Editing an antibody Fv against a bacterial cupin

The target is a bacterial cupin: MKKLLVAACLVATFSGQALASEEPSLSDKLAPKVEQLAKSTLSWEGSELPAYGEGTPEITVLKITIPAKAQLPLHEHPAINAGVLTKGQLTVITQDKVAGKKELKMKAGDSLIEVVNTCHYGRNEGDEPAEIIVFYAGTKDQVVTTPSKRCV

The starting Fv, numbered sequentially along each chain, is: VH: QVHLVQSGAEVKKPGASVKVSCKASGYTITNDYVHWVRQAPGQRLEWMGWIWAYKGETRYSQKFQDRVTITRDTSASTAYMELSSLRSEDTAVYYCALEPVEYFLGPEEIWGQGTMVTVSS VL: DIVMTQSPDSLAVSLGERATINCKSSQNLKYEDYPYNFLAWYQQKPGQPPKLLFYWASNPASGVPDRFSGSGSGTDFTLTISSLQAEDVAVYYCHQDYSEEWTFGGGTKVEIK

This is the structural model for those sequences.
Amino acid sequence: MKKLLVAACLVATFSGQALASEEPSLSDKLAPKVEQLAKSTLSWEGSELPAYGEGTPEITVLKITIPAKAQLPLHEHPAINAGVLTKGQLTVITQDKVAGKKELKMKAGDSLIEVVNTCHYGRNEGDEPAEIIVFYAGTKDQVVTTPSKRCV
Amino acid sequence: QVHLVQSGAEVKKPGASVKVSCKASGYTITNDYVHWVRQAPGQRLEWMGWIWAYKGETRYSQKFQDRVTITRDTSASTAYMELSSLRSEDTAVYYCALEPVEYFLGPEEIWGQGTMVTVSS
Amino acid sequence: DIVMTQSPDSLAVSLGERATINCKSSQNLKYEDYPYNFLAWYQQKPGQPPKLLFYWASNPASGVPDRFSGSGSGTDFTLTISSLQAEDVAVYYCHQDYSEEWTFGGGTKVEIK
Repeated sequence: MKKLLVAACLVATFSGQALASEEPSLSDKLAPKVEQLAKSTLSWEGSELPAYGEGTPEITVLKITIPAKAQLPLHEHPAINAGVLTKGQLTVITQDKVAGKKELKMKAGDSLIEVVNTCHYGRNEGDEPAEIIVFYAGTKDQVVTTPSKRCV
Repeated sequence: QVHLVQSGAEVKKPGASVKVSCKASGYTITNDYVHWVRQAPGQRLEWMGWIWAYKGETRYSQKFQDRVTITRDTSASTAYMELSSLRSEDTAVYYCALEPVEYFLGPEEIWGQGTMVTVSS
Repeated sequence: DIVMTQSPDSLAVSLGERATINCKSSQNLKYEDYPYNFLAWYQQKPGQPPKLLFYWASNPASGVPDRFSGSGSGTDFTLTISSLQAEDVAVYYCHQDYSEEWTFGGGTKVEIK
């Protein structure tokens, strides 16, 4: 069962005749694959994201490793932020005077559009470390995390 | 790691003021809380107040609110506590304690070495 | 104001024996369903600043020996030294940071019997 396609990486599309009914062209195999992980004006718990801040933009990217069975402190973010869990599992819990309590369970590969100005924490209920990469879209000199004292 | 270095011992007369400094080295105080705690000889630890370095917001113990001022200079990674109208009962060791806001992991406060303030006539 | 009450005020324990220190808060130090209690334990030796032993009641700070344990929830908390060593002679304080204002217990002086 032979498929014949031009091996060259052409600017154009695919080539070759071995005709479409038998197998995809080489140009199809070389095309990038795109998967949309998230697109929303809402955080994961359903609240609206705030408007982008005014002033000079400043992006902060953090890789956060959460040991097995560890829980993160209660906190909030003033900046719009999104993340991808790259390892393990993580449960995100809102514990907020206004938004109340909701849970999101994440596994590796899952994306997160995180709550903004809403108190929450993370918990790794798994037996292995979790890793999450988080992108904060803030303004210059804006802190990305507000401590738990403001949540209690 | 983070170290807090406080200014040296002071001897003051009643009615004077004292200003104690607390400098973080190996760390820039930005989003942290800096607390001030004193301990008179043989007495319990007594909280005086804190400053939130990010906004400069302060909270003072009701006992001290009329006499204490806590400030910070973020460019110098330094916090300050000033106590006015000193009395003999203000004789104590004054500590600063940094409550760091690192992402996650519990609040492991870091304490300065203490500053002895003696108020005597 | 959250009042922190320690007992006993002093404790004499033989080397290798168990020391138990109790702390009671006037208010619940657990915020709703959030799992941590806002309770810490400090050790203080003469002429030294306080040294953190536990935060969130039972989570040990870095370098705390295994013979120390913290327990309890809500309003009642315990610090235990399972086998007292000479270097454990100190004053121990419980501490709350549930409110924006810190409160310390009166301290418990631990001595060798």

All structures and outcomes here are computed predictions, and none has been tested experimentally.

Round 1 tries H:N31L + L:Y34I (H: and L: mark the heavy and light chains; target residues have no prefix), which is predicted to weaken binding greatly. H:N31 in CDR-H1 rests against V143 and hydrogen-bonds to the T145 backbone. L:Y34 in CDR-L1 lies against P73, L74 and Y121 and bonds to the L74 backbone. Neither replacement side chain can hydrogen-bond, a plausible cost, though the variant cannot be placed reliably. The starting design remains the template, our running best.

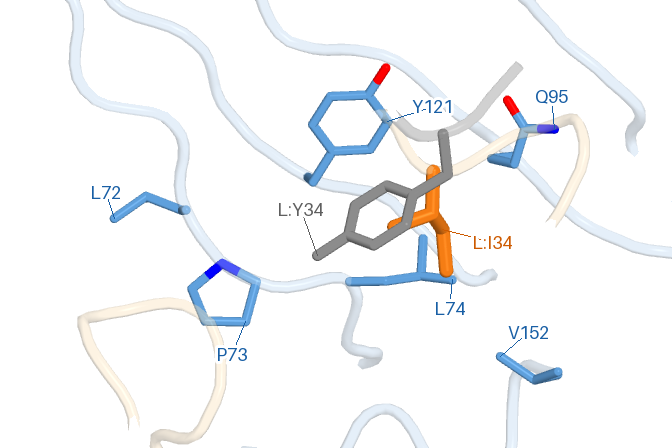
L:Y34I overlaid on the template's pose, with the old side chain gray, the new one orange, and target residues including P73, L74 and Y121 blue. Here and below, any dashes link polar atoms that lie close in one sampled model; the discussion ignores those that don't recur across predictions.

In round 2, H:Y33I + L:Y34V + L:Y36H is strongly disfavored by the calculation. In the template, H:Y33 covers P147 and K149, while L:Y36 contacts Q71 and bonds to its backbone. No dependable pose emerges, perhaps because the smaller side chains give up too much aromatic surface.

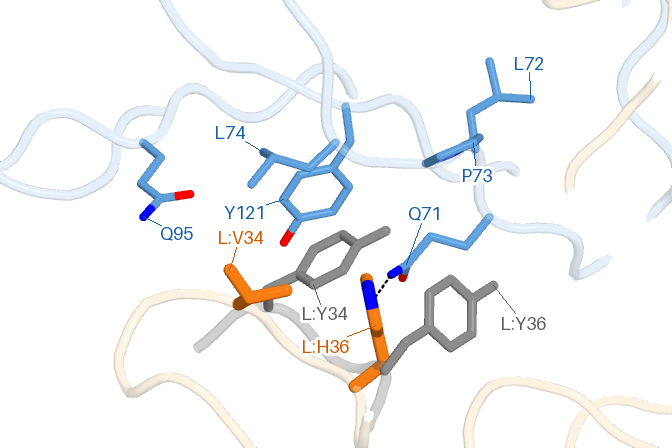
L:Y34V + L:Y36H near Q71, P73, L74 and Y121.

Round 3, H:N31M + H:L105W, is expected to reduce affinity sharply. Methionine removes the amide beside T145, and tryptophan adds bulk where H:L105 in CDR-H3 only grazes L72 and P73. Either could be responsible, and the new contacts are too uncertain to read.

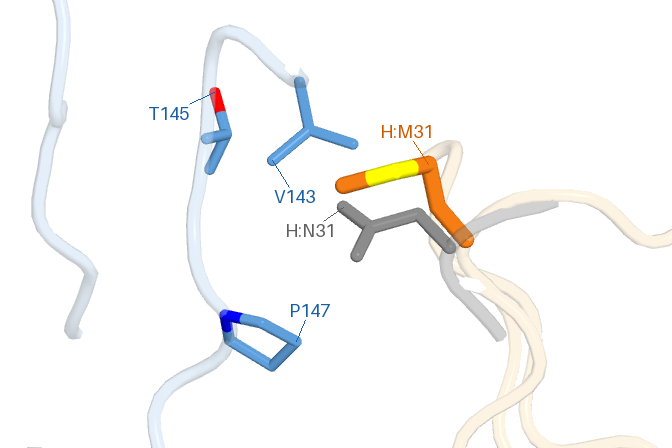
H:N31M overlaid on the template's pose beside V143, T145 and P147.

Round 4 brings H:H35Q + H:W52L + H:E57Y, predicted to impair binding severely. H:H35 hardly reaches K149, but in CDR-H2, H:W52 lies against T146, P147 and R150, and H:E57 forms a salt bridge with R150. Removing the indole and the charge together may be why the variant finds no convincing placement.

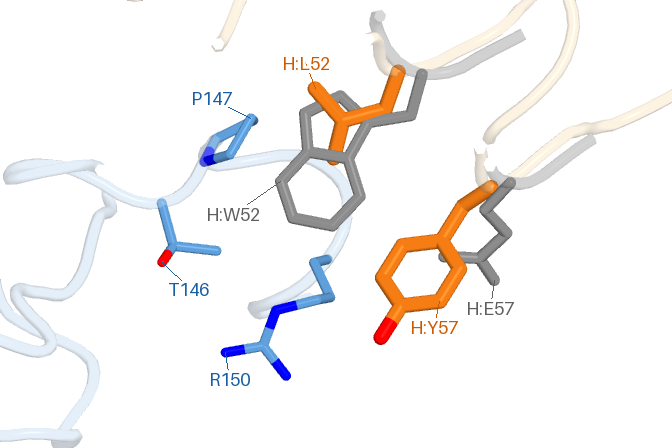
H:W52L + H:E57Y beside T146, P147 and R150.

Round 5 tries H:T30R + H:V101W + L:E100D, and the calculation favors it. In CDR-H3, valine touches only P147, whereas tryptophan spans P73, H75, T145, P147 and S148. Nearby, H:F104 gains H75 and T145. H:R30 reaches the D141 backbone with a hydrogen bond where threonine has no lasting contact, and L:D100 gives up a marginal touch on K149. The broad indole seems the likeliest contributor, though no edit is isolated. This becomes the template.

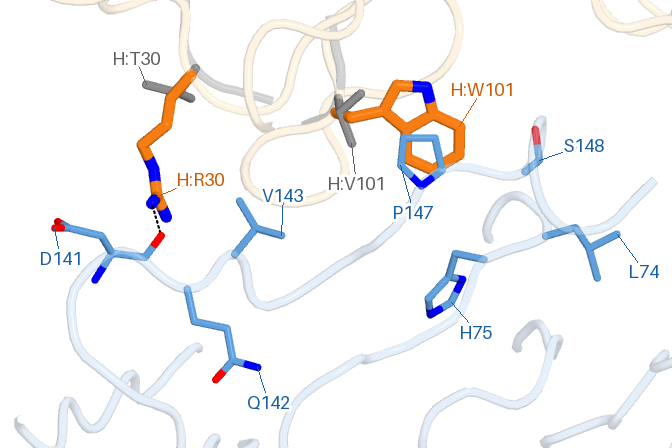
H:V101W + H:T30R with H75, D141, P147 and S148.

With H:N31R + H:W50F in round 6, predicted binding weakens greatly. H:W50 only brushes K149, so suspicion falls on replacing the compact asparagine beside V143 and T145. Like the earlier H:N31 variants, however, this one carries another edit and lacks a trustworthy pose.

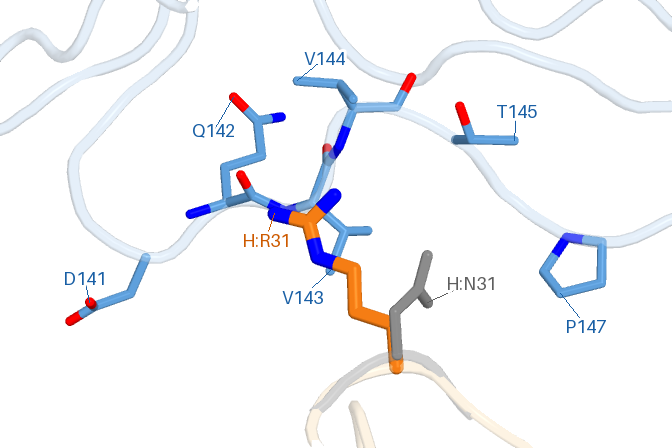
H:N31R overlaid on the template's pose near V143 and T145.

Round 7, H:Y33F + H:G106F, is expected to enhance affinity. H:F33 keeps the contacts with P147 and K149, suggesting that the hydroxyl is dispensable. H:F106 sets a ring against P73 where glycine has no stable contact, while H:F104 loses T145. Extra nonpolar packing plausibly explains the gain, and both edits join the template.

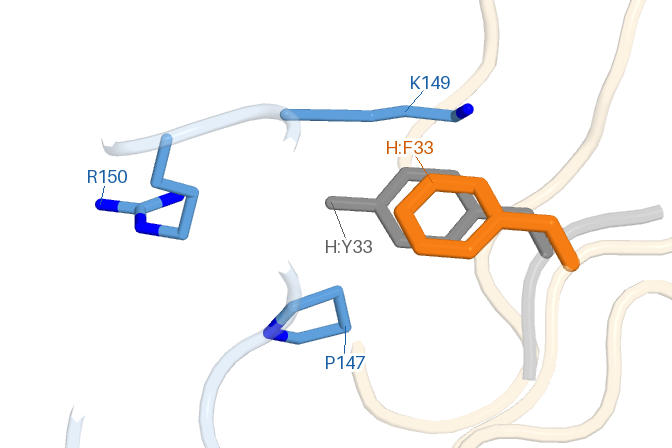
H:Y33F beside P147, K149 and R150.

In round 8, H:Y54W + H:Y103E is heavily disfavored by the calculation. H:W54 keeps V143 and adds P78; H:E103 keeps L62 and adds a hydrogen bond to T145. These contacts do not explain the result. The cost may come from putting a charge beside nonpolar L62, or from H:R30 losing its D141 bond and H:W52 leaving P147.

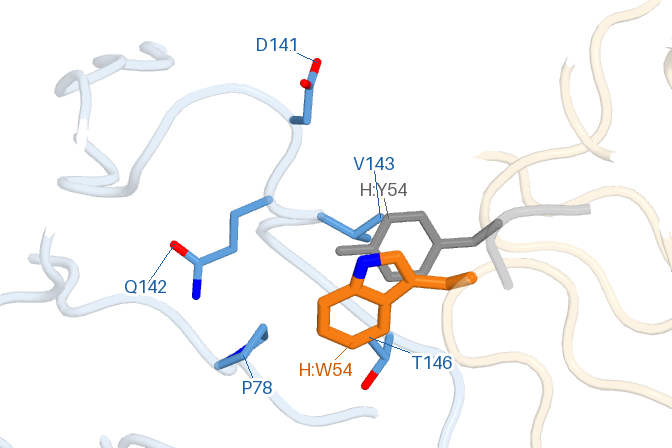
H:Y54W near P78 and V143.

Round 9 combines H:F33R + H:E99Y + L:Y31R, predicted to impair binding drastically. The edits remove the ring on P147 and K149, the H:E99 salt bridge to K149, and a tyrosine that contacts Q95 and V152 and bonds to the C151 backbone. The pose is unresolved, but added positive charge probably suits the region around K149 and R150 poorly.

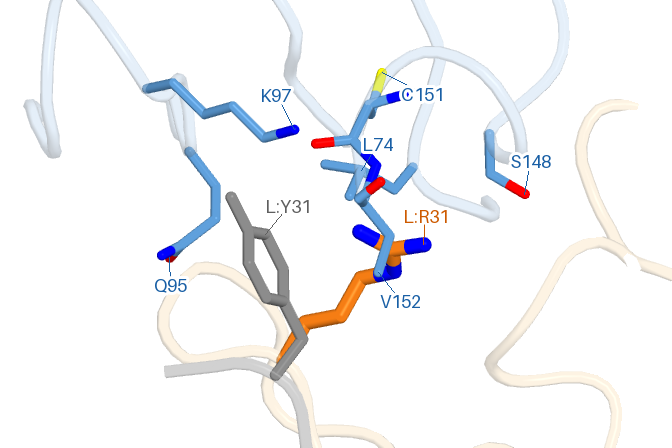
L:Y31R overlaid on the template's pose near Q95, C151 and V152.

For round 10, L:D33L + L:F38I is expected to reduce affinity substantially. Leucine contacts Q95 instead of K101, and isoleucine loses the phenylalanine's contact with V152. Elsewhere, L:Y31 leaves Q95 and the H:R30 bond to D141 disappears. An acid near K101, a ring at L:38, or both may matter.

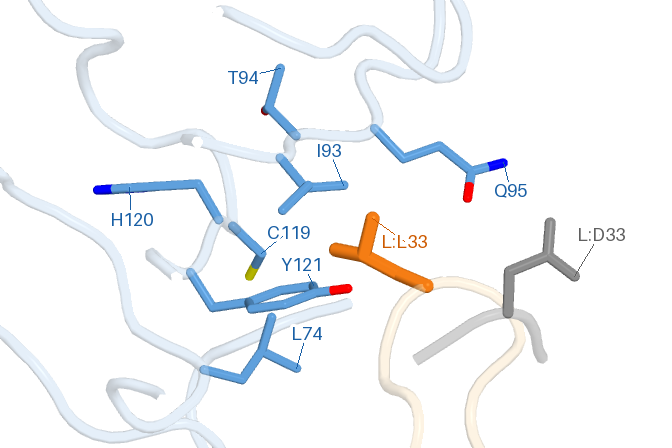
L:D33L near L74, Q95 and Y121.

Round 11, H:W52Y + L:Y36N + L:F38Y, is predicted to strengthen binding. The edited sites offer little explanation: H:Y52 keeps P147 but loses T146 and R150, L:N36 loses the hydrogen bond to Q71, and L:Y38 trades V152 for glancing contacts. The interface may instead settle more favorably overall, as H:L105 now meets L72 and L:Y31 rests against C151. All three edits enter the template.

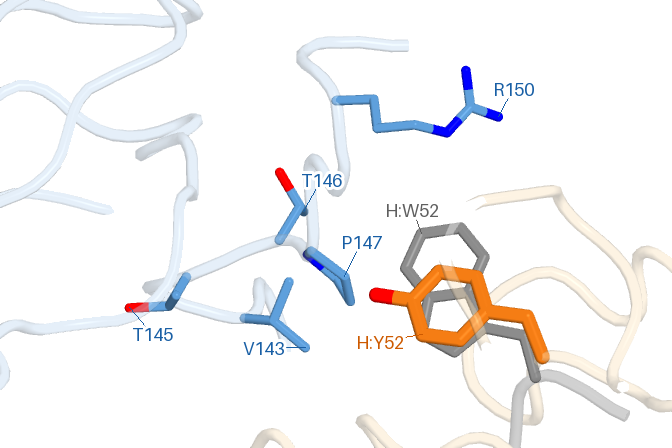
H:W52Y beside T146, P147 and R150.

Round 12 tries H:Y54R + L:Y34G + L:S99T, which the calculation strongly disfavors. In the template, H:Y54 covers V143, L:Y34 lies against L74 and Y121 and now bonds to the L72 backbone, and L:S99 just skims R150. Again a variant lacking L:Y34 cannot be placed with confidence, which suggests that this tyrosine is an anchor.

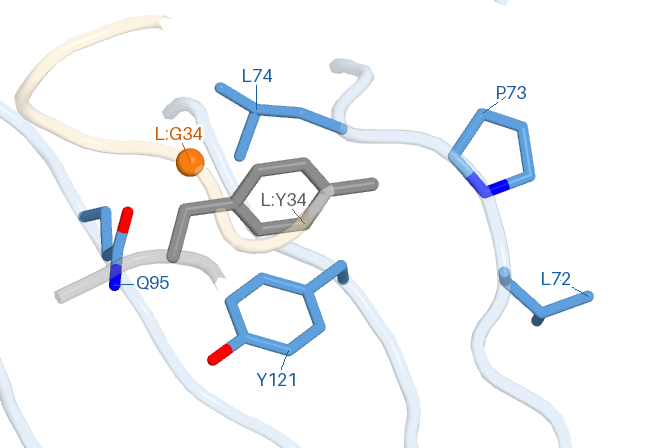
L:Y34G near L72, L74 and Y121.

In round 13, H:Y52T + H:Y103N is predicted to weaken binding. Threonine no longer holds P147, and asparagine scarcely reaches L62. Both short, polar side chains seem poor substitutes for rings on nonpolar surfaces, despite new contacts from H:F106 to L72 and L:Y38 to K149.

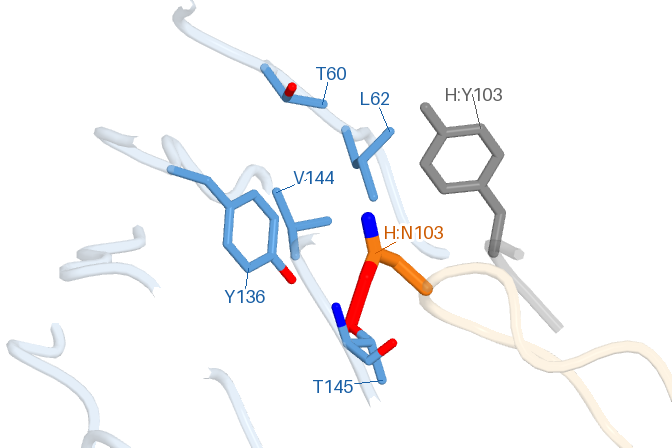
H:Y103N near L62 and T145.

Round 14, H:R30I + H:Y54M + L:Y98M, is expected to reduce affinity greatly. Isoleucine loses the arginine's bonds to the D141 and Q142 backbone, and in CDR-L3, L:M98 loses the packing and backbone hydrogen bond that L:Y98 makes with R150. H:M54 still contacts V143, so the other two edits are the more visible suspects. The template stands.

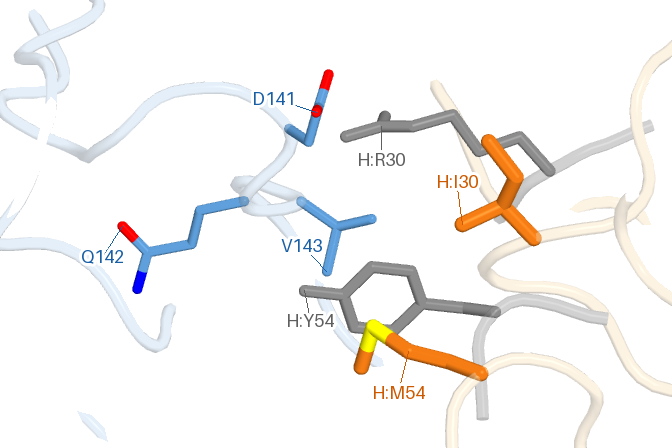
H:R30I + H:Y54M beside D141, Q142 and V143.

The best design is the round 11 template, carrying H:T30R + H:Y33F + H:W52Y + H:V101W + H:G106F + L:Y36N + L:F38Y + L:E100D. Its interface is modelled with confidence, and its predicted binding is far better than the starting design's. Its sequence is: VH: QVHLVQSGAEVKKPGASVKVSCKASGYTIRNDFVHWVRQAPGQRLEWMGWIYAYKGETRYSQKFQDRVTITRDTSASTAYMELSSLRSEDTAVYYCALEPWEYFLFPEEIWGQGTMVTVSS VL: DIVMTQSPDSLAVSLGERATINCKSSQNLKYEDYPNNYLAWYQQKPGQPPKLLFYWASNPASGVPDRFSGSGSGTDFTLTISSLQAEDVAVYYCHQDYSDEWTFGGGTKVEIK

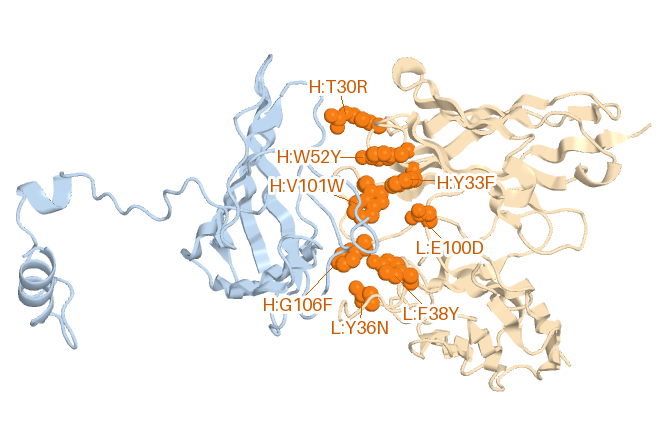
The final complex, with the target pale blue, the Fv pale orange and side chains that differ from the start as orange spheres.

Against this target, the predictions favor aromatic rings on prolines and other nonpolar side chains: H:W101 across P73 and P147, H:F33 and H:Y52 on P147, H:Y54 on V143, H:Y103 on L62, and H:F106 on P67 and A70 in the final pose. In the light chain, they favor tyrosines at L:31 and L:34 around L74, and at L:98 against R150.

The favored polar contacts are hydrogen bonds to the target's backbone, from a long arginine at H:30 and a compact asparagine at H:31, and acids facing its basic residues: H:E99 and L:D97 at K149, L:D100 at R150, and L:D33 at K101. Since edits always come in groups, each preference is an inference. The calculation tolerates a smaller residue at L:36, but generally argues against replacing the central rings with small or charged side chains, enlarging H:N31, or removing the acids that face these lysines and R150.